# Mutating a helical minibinder against a DUF6980 protein

The site posed a problem of mixed chemistry: aromatic and methionine side chains lay among polar helix positions and loops rich in aspartate and asparagine. A binder had to cover the greasy patches without stripping water from polar groups that it could not pair. The target was a DUF6980 domain-containing protein from the Bacteroidota/Chlorobiota group, possibly a single domain of it, and the binder was a 66-residue, three-helix miniprotein.

Target sequence: MDFDRFKKLHDKYSASDWNNLEMSDFSEYTEAMQENKEFHDWAVKSNLEAAGFDYSNYCCITMANHIFLSYDDNGEIDHGNHDVIMHKWEDGTYGIPVQDGGGSVVKIKFCPWCGSNLKTDE

Starting binder: SMRRRLKKEIKDFLLEKYRENAADGTPEAKKRLSYTKIFLKFVPIVMEVWSVNQLIQFLKMIKKLL

Predicted starting complex, target first:
Amino acid sequence: MDFDRFKKLHDKYSASDWNNLEMSDFSEYTEAMQENKEFHDWAVKSNLEAAGFDYSNYCCITMANHIFLSYDDNGEIDHGNHDVIMHKWEDGTYGIPVQDGGGSVVKIKFCPWCGSNLKTDE
Amino acid sequence: SMRRRLKKEIKDFLLEKYRENAADGTPEAKKRLSYTKIFLKFVPIVMEVWSVNQLIQFLKMIKKLL
Repeated sequence: MDFDRFKKLHDKYSASDWNNLEMSDFSEYTEAMQENKEFHDWAVKSNLEAAGFDYSNYCCITMANHIFLSYDDNGEIDHGNHDVIMHKWEDGTYGIPVQDGGGSVVKIKFCPWCGSNLKTDE
Repeated sequence: SMRRRLKKEIKDFLLEKYRENAADGTPEAKKRLSYTKIFLKFVPIVMEVWSVNQLIQFLKMIKKLL
């Protein structure tokens, strides 16, 4: 699947346009996203833009996506969501939540996806 | 939250359809099973950032199709 076709399908499905759905197209789209990092990252960026999330302050789009997913509907950290794997505090510290009921986190200094040094606020 | 409940409802529906169609064995069930498998691959990749309305429309579509 070429990138232009992938983008058109992504836009169609993101707009909830399920009319005339061809499952072969949907399967190829899904497979392309899983197998091609450039296609995946573009799709994530497109989704975050549509959600109004400012990803420009993060080291990579993967980190930005996980931080976006860490918030509940009220914009607060979703401590009850077992799918959350990354948390960022106001001081710029990043951490991986531990499922112990006490809100423990394992603080990190480098992004596990892009390897960038994660700076803290002053 | 409404988004988290909808995501769970979609995952549960797809898992239920997987079990039902895998046990059925008719040509129609085999077709639905192949579609169900494709949707289960999709859920953890893109649906995580979808709005409530996008999740509702997707749930409606898979219920109609499967």

All structures and binding effects here are computed estimates that only experiments could confirm.

At the start, the binder's second helix lay along the target from Met23 to Gln34. Binder Trp50, Phe58 and Met61 gathered around target Trp18, and binder Arg4 formed a salt bridge with target Asp78. Each step mutated the working design, meaning the best one so far, and was compared with it.

## Step 1: Arg4→Glu

Predicted affinity following Arg4→Glu turned out much lower. This first-helix position lost its salt bridge to target Asp78, and the glutamate only grazed target Gly80 and His82. A negative charge probably suited this acidic loop poorly. Binder Lys7 picked up a salt bridge with target Asp83, but the mutation was still dropped.

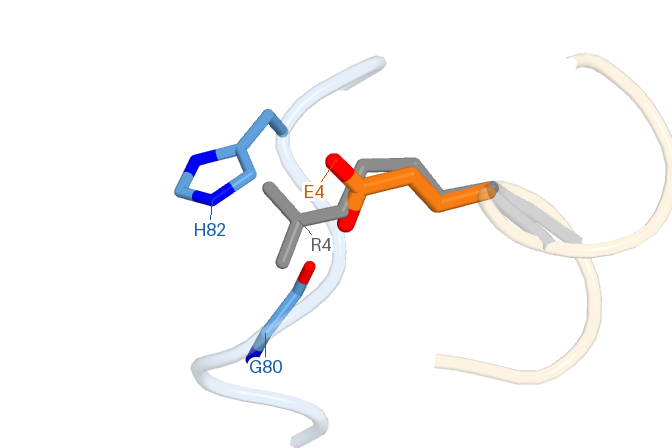
Arg4→Glu near target Gly80 and His82, with the old binder laid onto the new pose (old side chain gray, new one orange, target residues blue). Only one of the repeated predictions is pictured each time, with dashes for its possible hydrogen bonds; the text follows the consensus of the predictions, so the two can differ.

## Step 2: Lys7→Asn

Following Lys7→Asn, the modelled complex was less stable. The lysine, also in the first helix, had only brushed target Leu69, and the asparagine made no lasting contact. So small a change in contacts did not explain the result, though losing a positive charge near an acidic target may have mattered. Lys7 stayed.

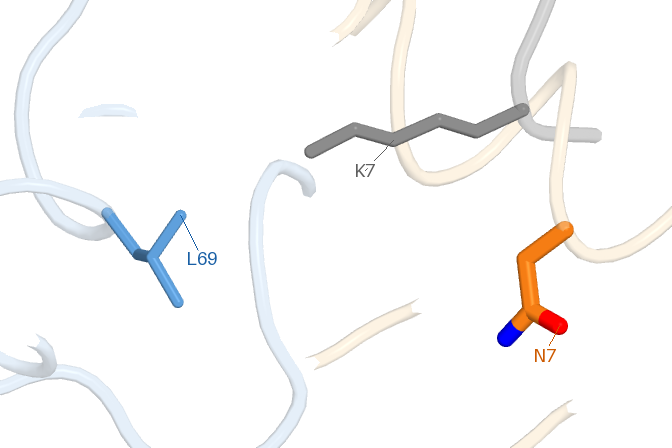
Lys7→Asn, shown with target Leu69.

## Step 3: Met61→Trp

Once Met61→Trp was made, the predicted interaction was strengthened. In the third helix, methionine had rested against target Trp18 and Leu21. Tryptophan kept both, reached target Glu22 and Phe26, and hydrogen-bonded to the backbone of Trp18. Its broad ring and polar NH plausibly suited a patch where greasy side chains adjoined exposed backbone. Binder Lys7 also paired with target Asp83, and this became the working design.

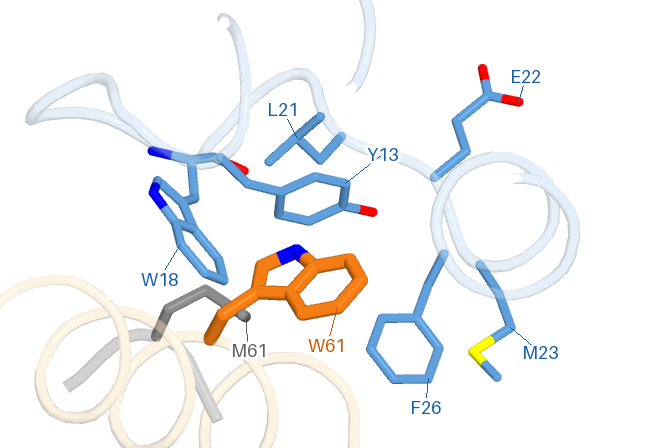
Met61→Trp among target Tyr13, Trp18, Leu21, Glu22, Met23 and Phe26.

## Step 4: Val46→Ile

Computed affinity following Val46→Ile was essentially unchanged. Both branched side chains sat against target Phe26 from the second helix, so the extra carbon seemed to be tolerated without adding much. Nearby, binder Glu48 gained a hydrogen bond to target His40. The working design kept valine.

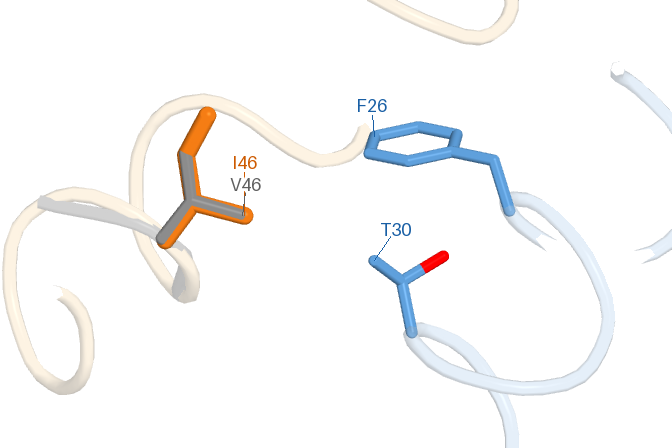
Val46→Ile beside target Phe26 and Thr30.

## Step 5: Val46→Gln

Following Val46→Gln, the complex was predicted to be far less stable. Glutamine gave up valine's contact with target Phe26 and hydrogen-bonded to target Thr30 instead, while binder Ile38 and Ile45 lost target Phe26 and Met33, respectively. The new bond apparently could not repay the lost nonpolar packing, and the mutation was discarded.

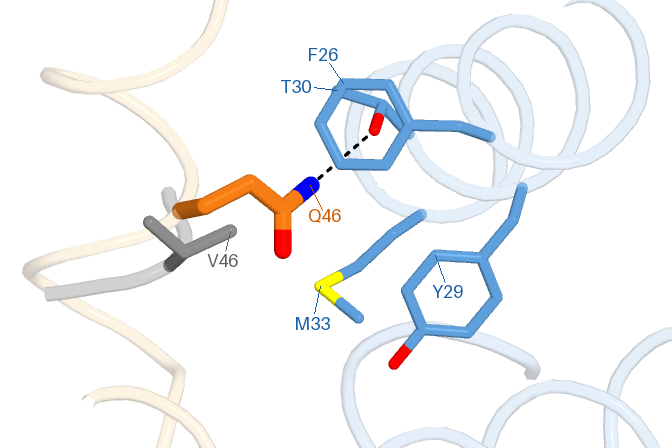
Val46→Gln with target Phe26, Tyr29, Thr30 and Met33.

## Step 6: Phe39→Met

With Phe39→Met in place, the modelled interaction was strengthened. This second-helix position touched target Met23 and Phe26 both before and after, so the contacts offered no explanation. A flexible methionine may simply have fitted more comfortably than a rigid ring. Met39 was carried forward.

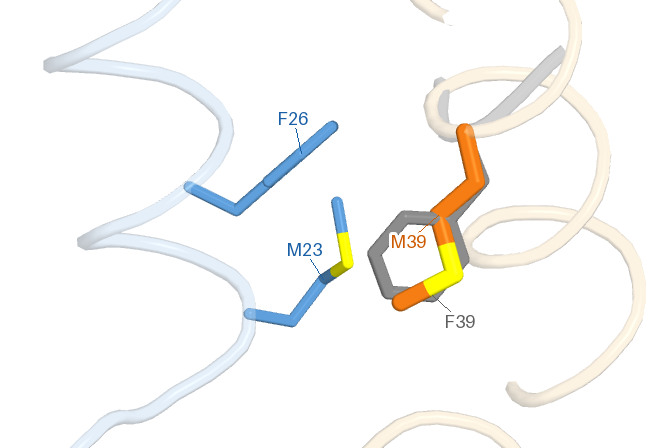
Phe39→Met next to target Met23 and Phe26.

## Step 7: Phe42→Arg + Val46→Ile + Trp61→Glu

Predicted affinity following Phe42→Arg + Val46→Ile + Trp61→Glu came out higher. In the second helix, Arg42 kept the phenylalanine's contacts with target Phe26, Thr30 and Glu31 and hydrogen-bonded to Gln34, as suits a long carbon stem with a polar tip. Ile46 stayed against target Phe26.

Glu61 gave up the tryptophan's reach to target Tyr13, Glu22 and Phe26, but lay along Trp18, Asn19 and Leu21 and hydrogen-bonded to the backbone of Asn20 and Leu21. A carboxylate is a natural partner for exposed backbone NH groups. Val46→Ile had been neutral in an earlier background, but no mutation could be individually credited here. All three entered the working design.

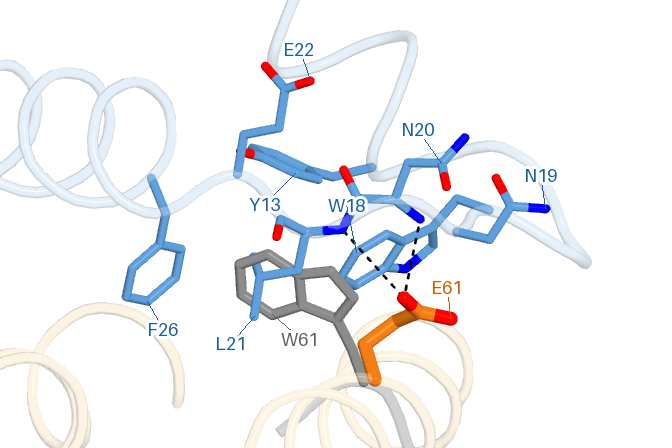
Trp61→Glu among target Tyr13, Trp18, Asn19, Asn20, Leu21, Glu22 and Phe26.

## Step 8: Arg4→Lys + Val49→Gln + Glu61→Asp

Following Arg4→Lys + Val49→Gln + Glu61→Asp, the computed complex was far less stable, and the binder could not be placed reliably. Previously, Arg4 had touched target Asn81, Val49 had nestled against target Met33, Ala43 and Val44, and Glu61 had bonded to the target's loop backbone. An amide in the nonpolar patch or a shortened acid could each have hurt, but their effects were inseparable. None was kept.

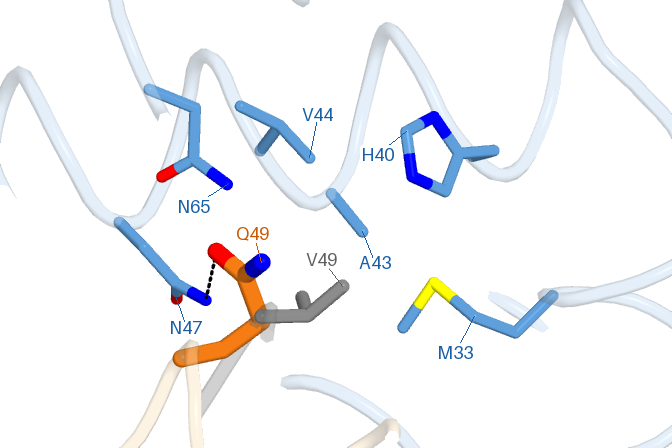
Val49→Gln with target Met33, His40, Ala43, Val44, Asn47 and Asn65.

## Step 9: Val49→Phe

Once Val49→Phe was made, the predicted interaction was severely undermined. At the end of the second helix, the ring kept target Met33 and Val44 and reached His40, but lost Ala43 and valine's backbone hydrogen bond to Asn47. The pose shifted, and the binder's first helix lost contact with target Leu69, Asp73 and Asn81. The ring was probably too bulky for the recess, and valine stayed.

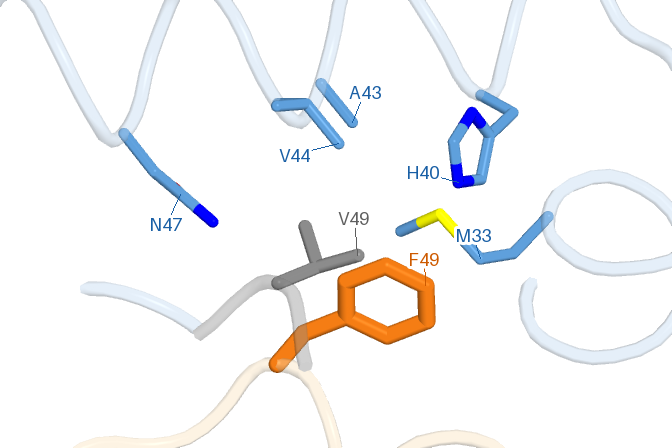
Val49→Phe against target Met33, His40, Ala43, Val44 and Asn47.

## Step 10: Met39→Lys + Glu61→Leu + Leu65→Lys

Modelled affinity following Met39→Lys + Glu61→Leu + Leu65→Lys was much lower. Leu61 touched target Trp18 and Met23 but could not make glutamate's hydrogen bonds to the loop. Lys39 and the third-helix Lys65 both kept contact with target Met23, placing charges beside a greasy side chain, and Lys39 also reached Phe26. Either the missing bonds or the new charges could have been responsible, and the set was dropped.

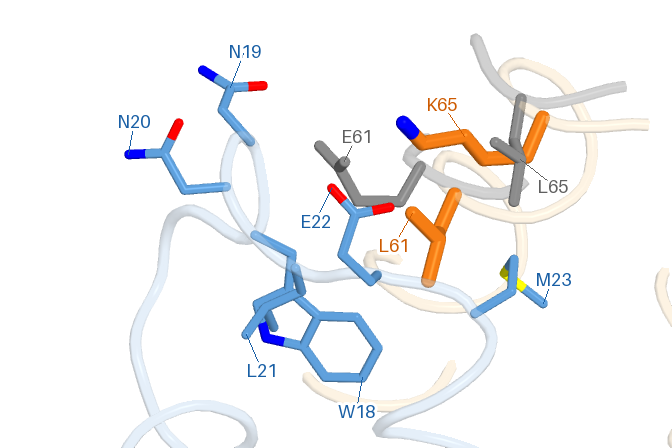
Glu61→Leu + Leu65→Lys along the target stretch from Trp18 to Met23.

## Step 11: Gln57→Leu

Following Gln57→Leu, the complex was predicted to be less stable. Both side chains reached from the third helix to target Asp17 and Trp18, so the local contacts did not account for the difference. An amide may be a better neighbour for the aspartate than a hydrocarbon. Far away, binder Met2 lost its backbone hydrogen bond to target Asp73. Gln57 was retained.

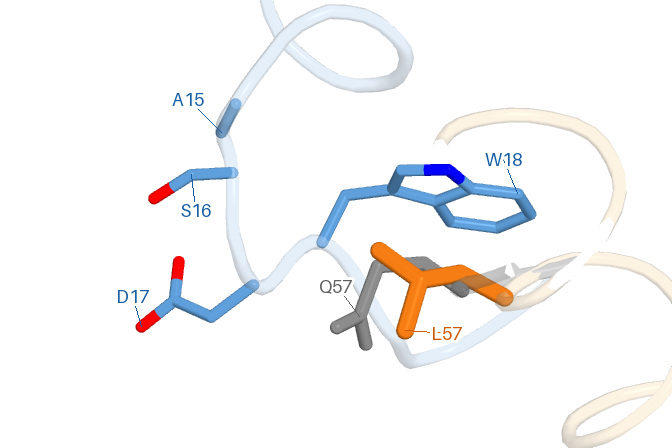
Gln57→Leu beside target Ala15, Ser16, Asp17 and Trp18.

## Step 12: Tyr35→Met + Glu48→Tyr + Trp50→Val

Once Tyr35→Met + Glu48→Tyr + Trp50→Val were made, the computed interaction was greatly weakened. In the second helix, Met35 kept the contact with target Met23, while Tyr48 preserved hydrogen bonds to target His40 and Asn65 and added Val44. Trp50, in the following loop, had lain among target Tyr13, Trp18, Phe26 and Tyr29, hydrogen-bonding to Tyr29, whereas valine scarcely reached Trp18. Emptying that aromatic pocket was the likeliest cause, though it was not tested alone. All three were rejected.

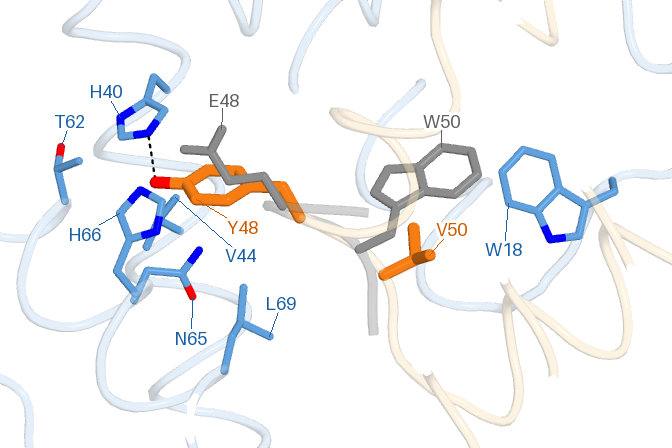
Glu48→Tyr + Trp50→Val with target Trp18, His40, Val44, Thr62, Asn65, His66 and Leu69.

## Step 13: Val49→Asn

Predicted affinity following Val49→Asn turned out much lower, with no dependable binding arrangement. Asparagine is close to valine in size but polar, and would have faced target Met33, Ala43 and Val44. Together with the phenylalanine result, this suggested that the recess needed a side chain both compact and nonpolar. Val49 remained.

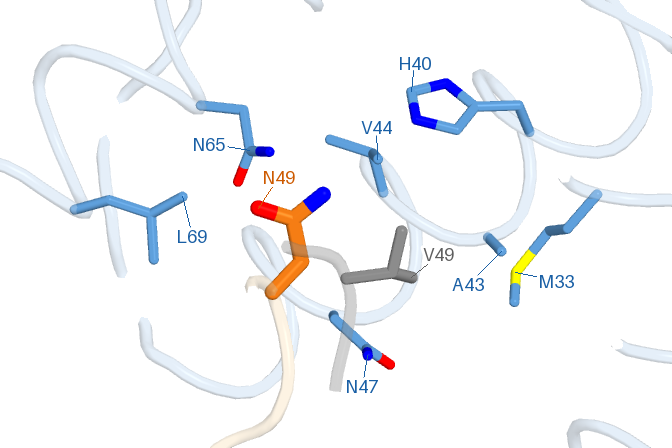
Val49→Asn laid onto the earlier design's pose, with target Met33, His40, Ala43, Val44, Asn47, Asn65 and Leu69.

## Step 14: Lys7→Arg

Following Lys7→Arg, the modelled complex was about equally stable. Arginine reproduced the lysine's contact and salt bridge with target Asp83. Given the earlier loss with asparagine, a long, positive side chain seemed to matter more than its exact identity. The working design kept lysine.

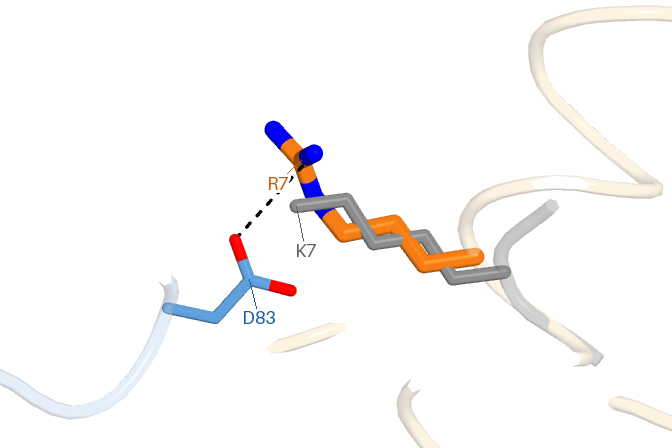
Lys7→Arg facing target Asp83.

## Step 15: Lys41→Tyr

With Lys41→Tyr, the predicted interaction was weakened. Both residues only skimmed target Gln34 from the second helix, so the ring gained nothing and its own contacts did not explain the decline. The effect may have been indirect, since binder Arg42 lost target Phe26 and binder Glu48 lost its hydrogen bond to target His40. Lys41 stayed.

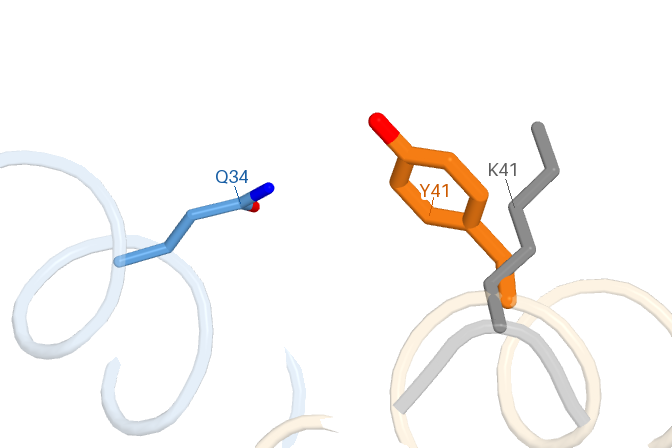
Lys41→Tyr near target Gln34.

## Step 16: Phe58→Gln

Computed affinity following Phe58→Gln was far lower, and no trustworthy pose emerged. From the third helix, phenylalanine had bridged target Trp18, Leu21 and Phe26. A flexible amide presumably could not replace a flat hydrophobic ring in that cluster, and the mutation was discarded.

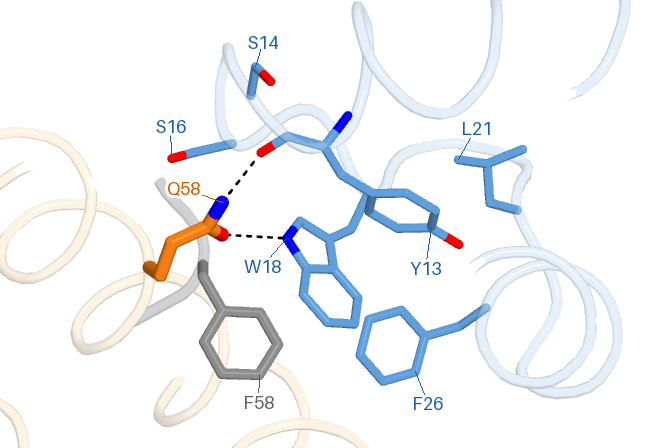
Phe58→Gln with target Tyr13, Ser14, Ser16, Trp18, Leu21 and Phe26.

## Step 17: Ile46→Ala

Following Ile46→Ala, the complex was predicted to be much less stable. Alanine still touched target Phe26, but binder Trp50 lost target Trp18 and binder Glu48 lost its hydrogen bond to target His40. With valine and isoleucine equivalent and glutamine poor, the position appeared to need enough nonpolar bulk to support the surrounding packing. Ile46 was kept.

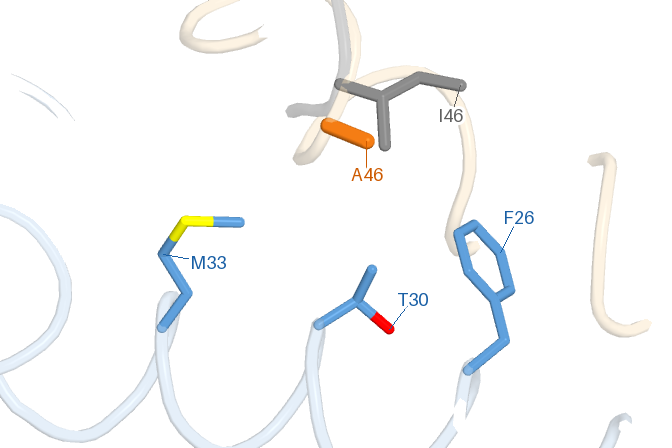
Ile46→Ala beside target Phe26, Thr30 and Met33.

## The resulting design

The best design overall came from step 7 and differed from the start by Phe39→Met + Phe42→Arg + Val46→Ile + Met61→Glu. It was predicted to bind far better than the starting binder, with a confidently modelled interface.

Final binder: SMRRRLKKEIKDFLLEKYRENAADGTPEAKKRLSYTKIMLKRVPIIMEVWSVNQLIQFLKEIKKLL

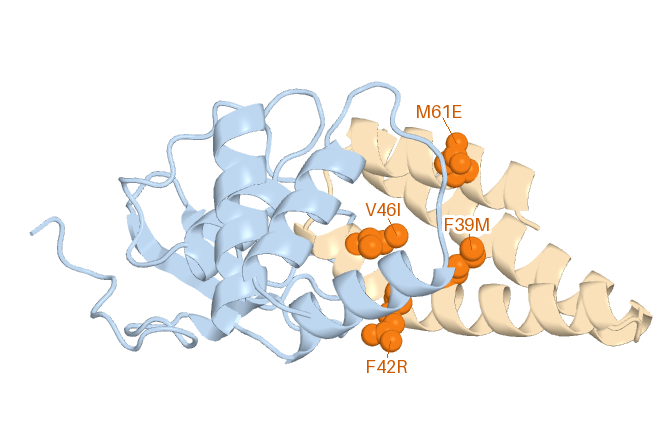
The whole final complex, with the target pale blue, the binder pale orange and side chains that differ from the start as orange spheres.

## What this target wants from a binder

The predictions favored a closely fitted hydrophobic centre. Binder position 58 did best with an aromatic ring against target Trp18, Leu21 and Phe26, and position 46 with valine or isoleucine against Phe26. Position 49 called for a compact nonpolar side chain against target Met33, Ala43 and Val44. Binder Trp50 filled the target's aromatic pocket, although it was only replaced alongside other mutations, and methionine was preferred to phenylalanine at position 39, beside target Met23.

Around that centre, the predictions favored polar groups with suitable partners: lysine or arginine at binder position 7 for target Asp83, arginine over glutamate at position 4 by the acidic loop, and glutamine over leucine at position 57. Binder Arg42, bonded to target Gln34, and Glu61, bonded to the backbone of target Asn20 and Leu21, succeeded as part of one combined change. Both improvements involving position 61 brought hydrogen bonds to that loop's backbone.

The changes to avoid, by these predictions, were amides at binder positions 46, 49 and 58, too little bulk at 46 or too much at 49, and removal of the positive charges at 4, 7 and 41.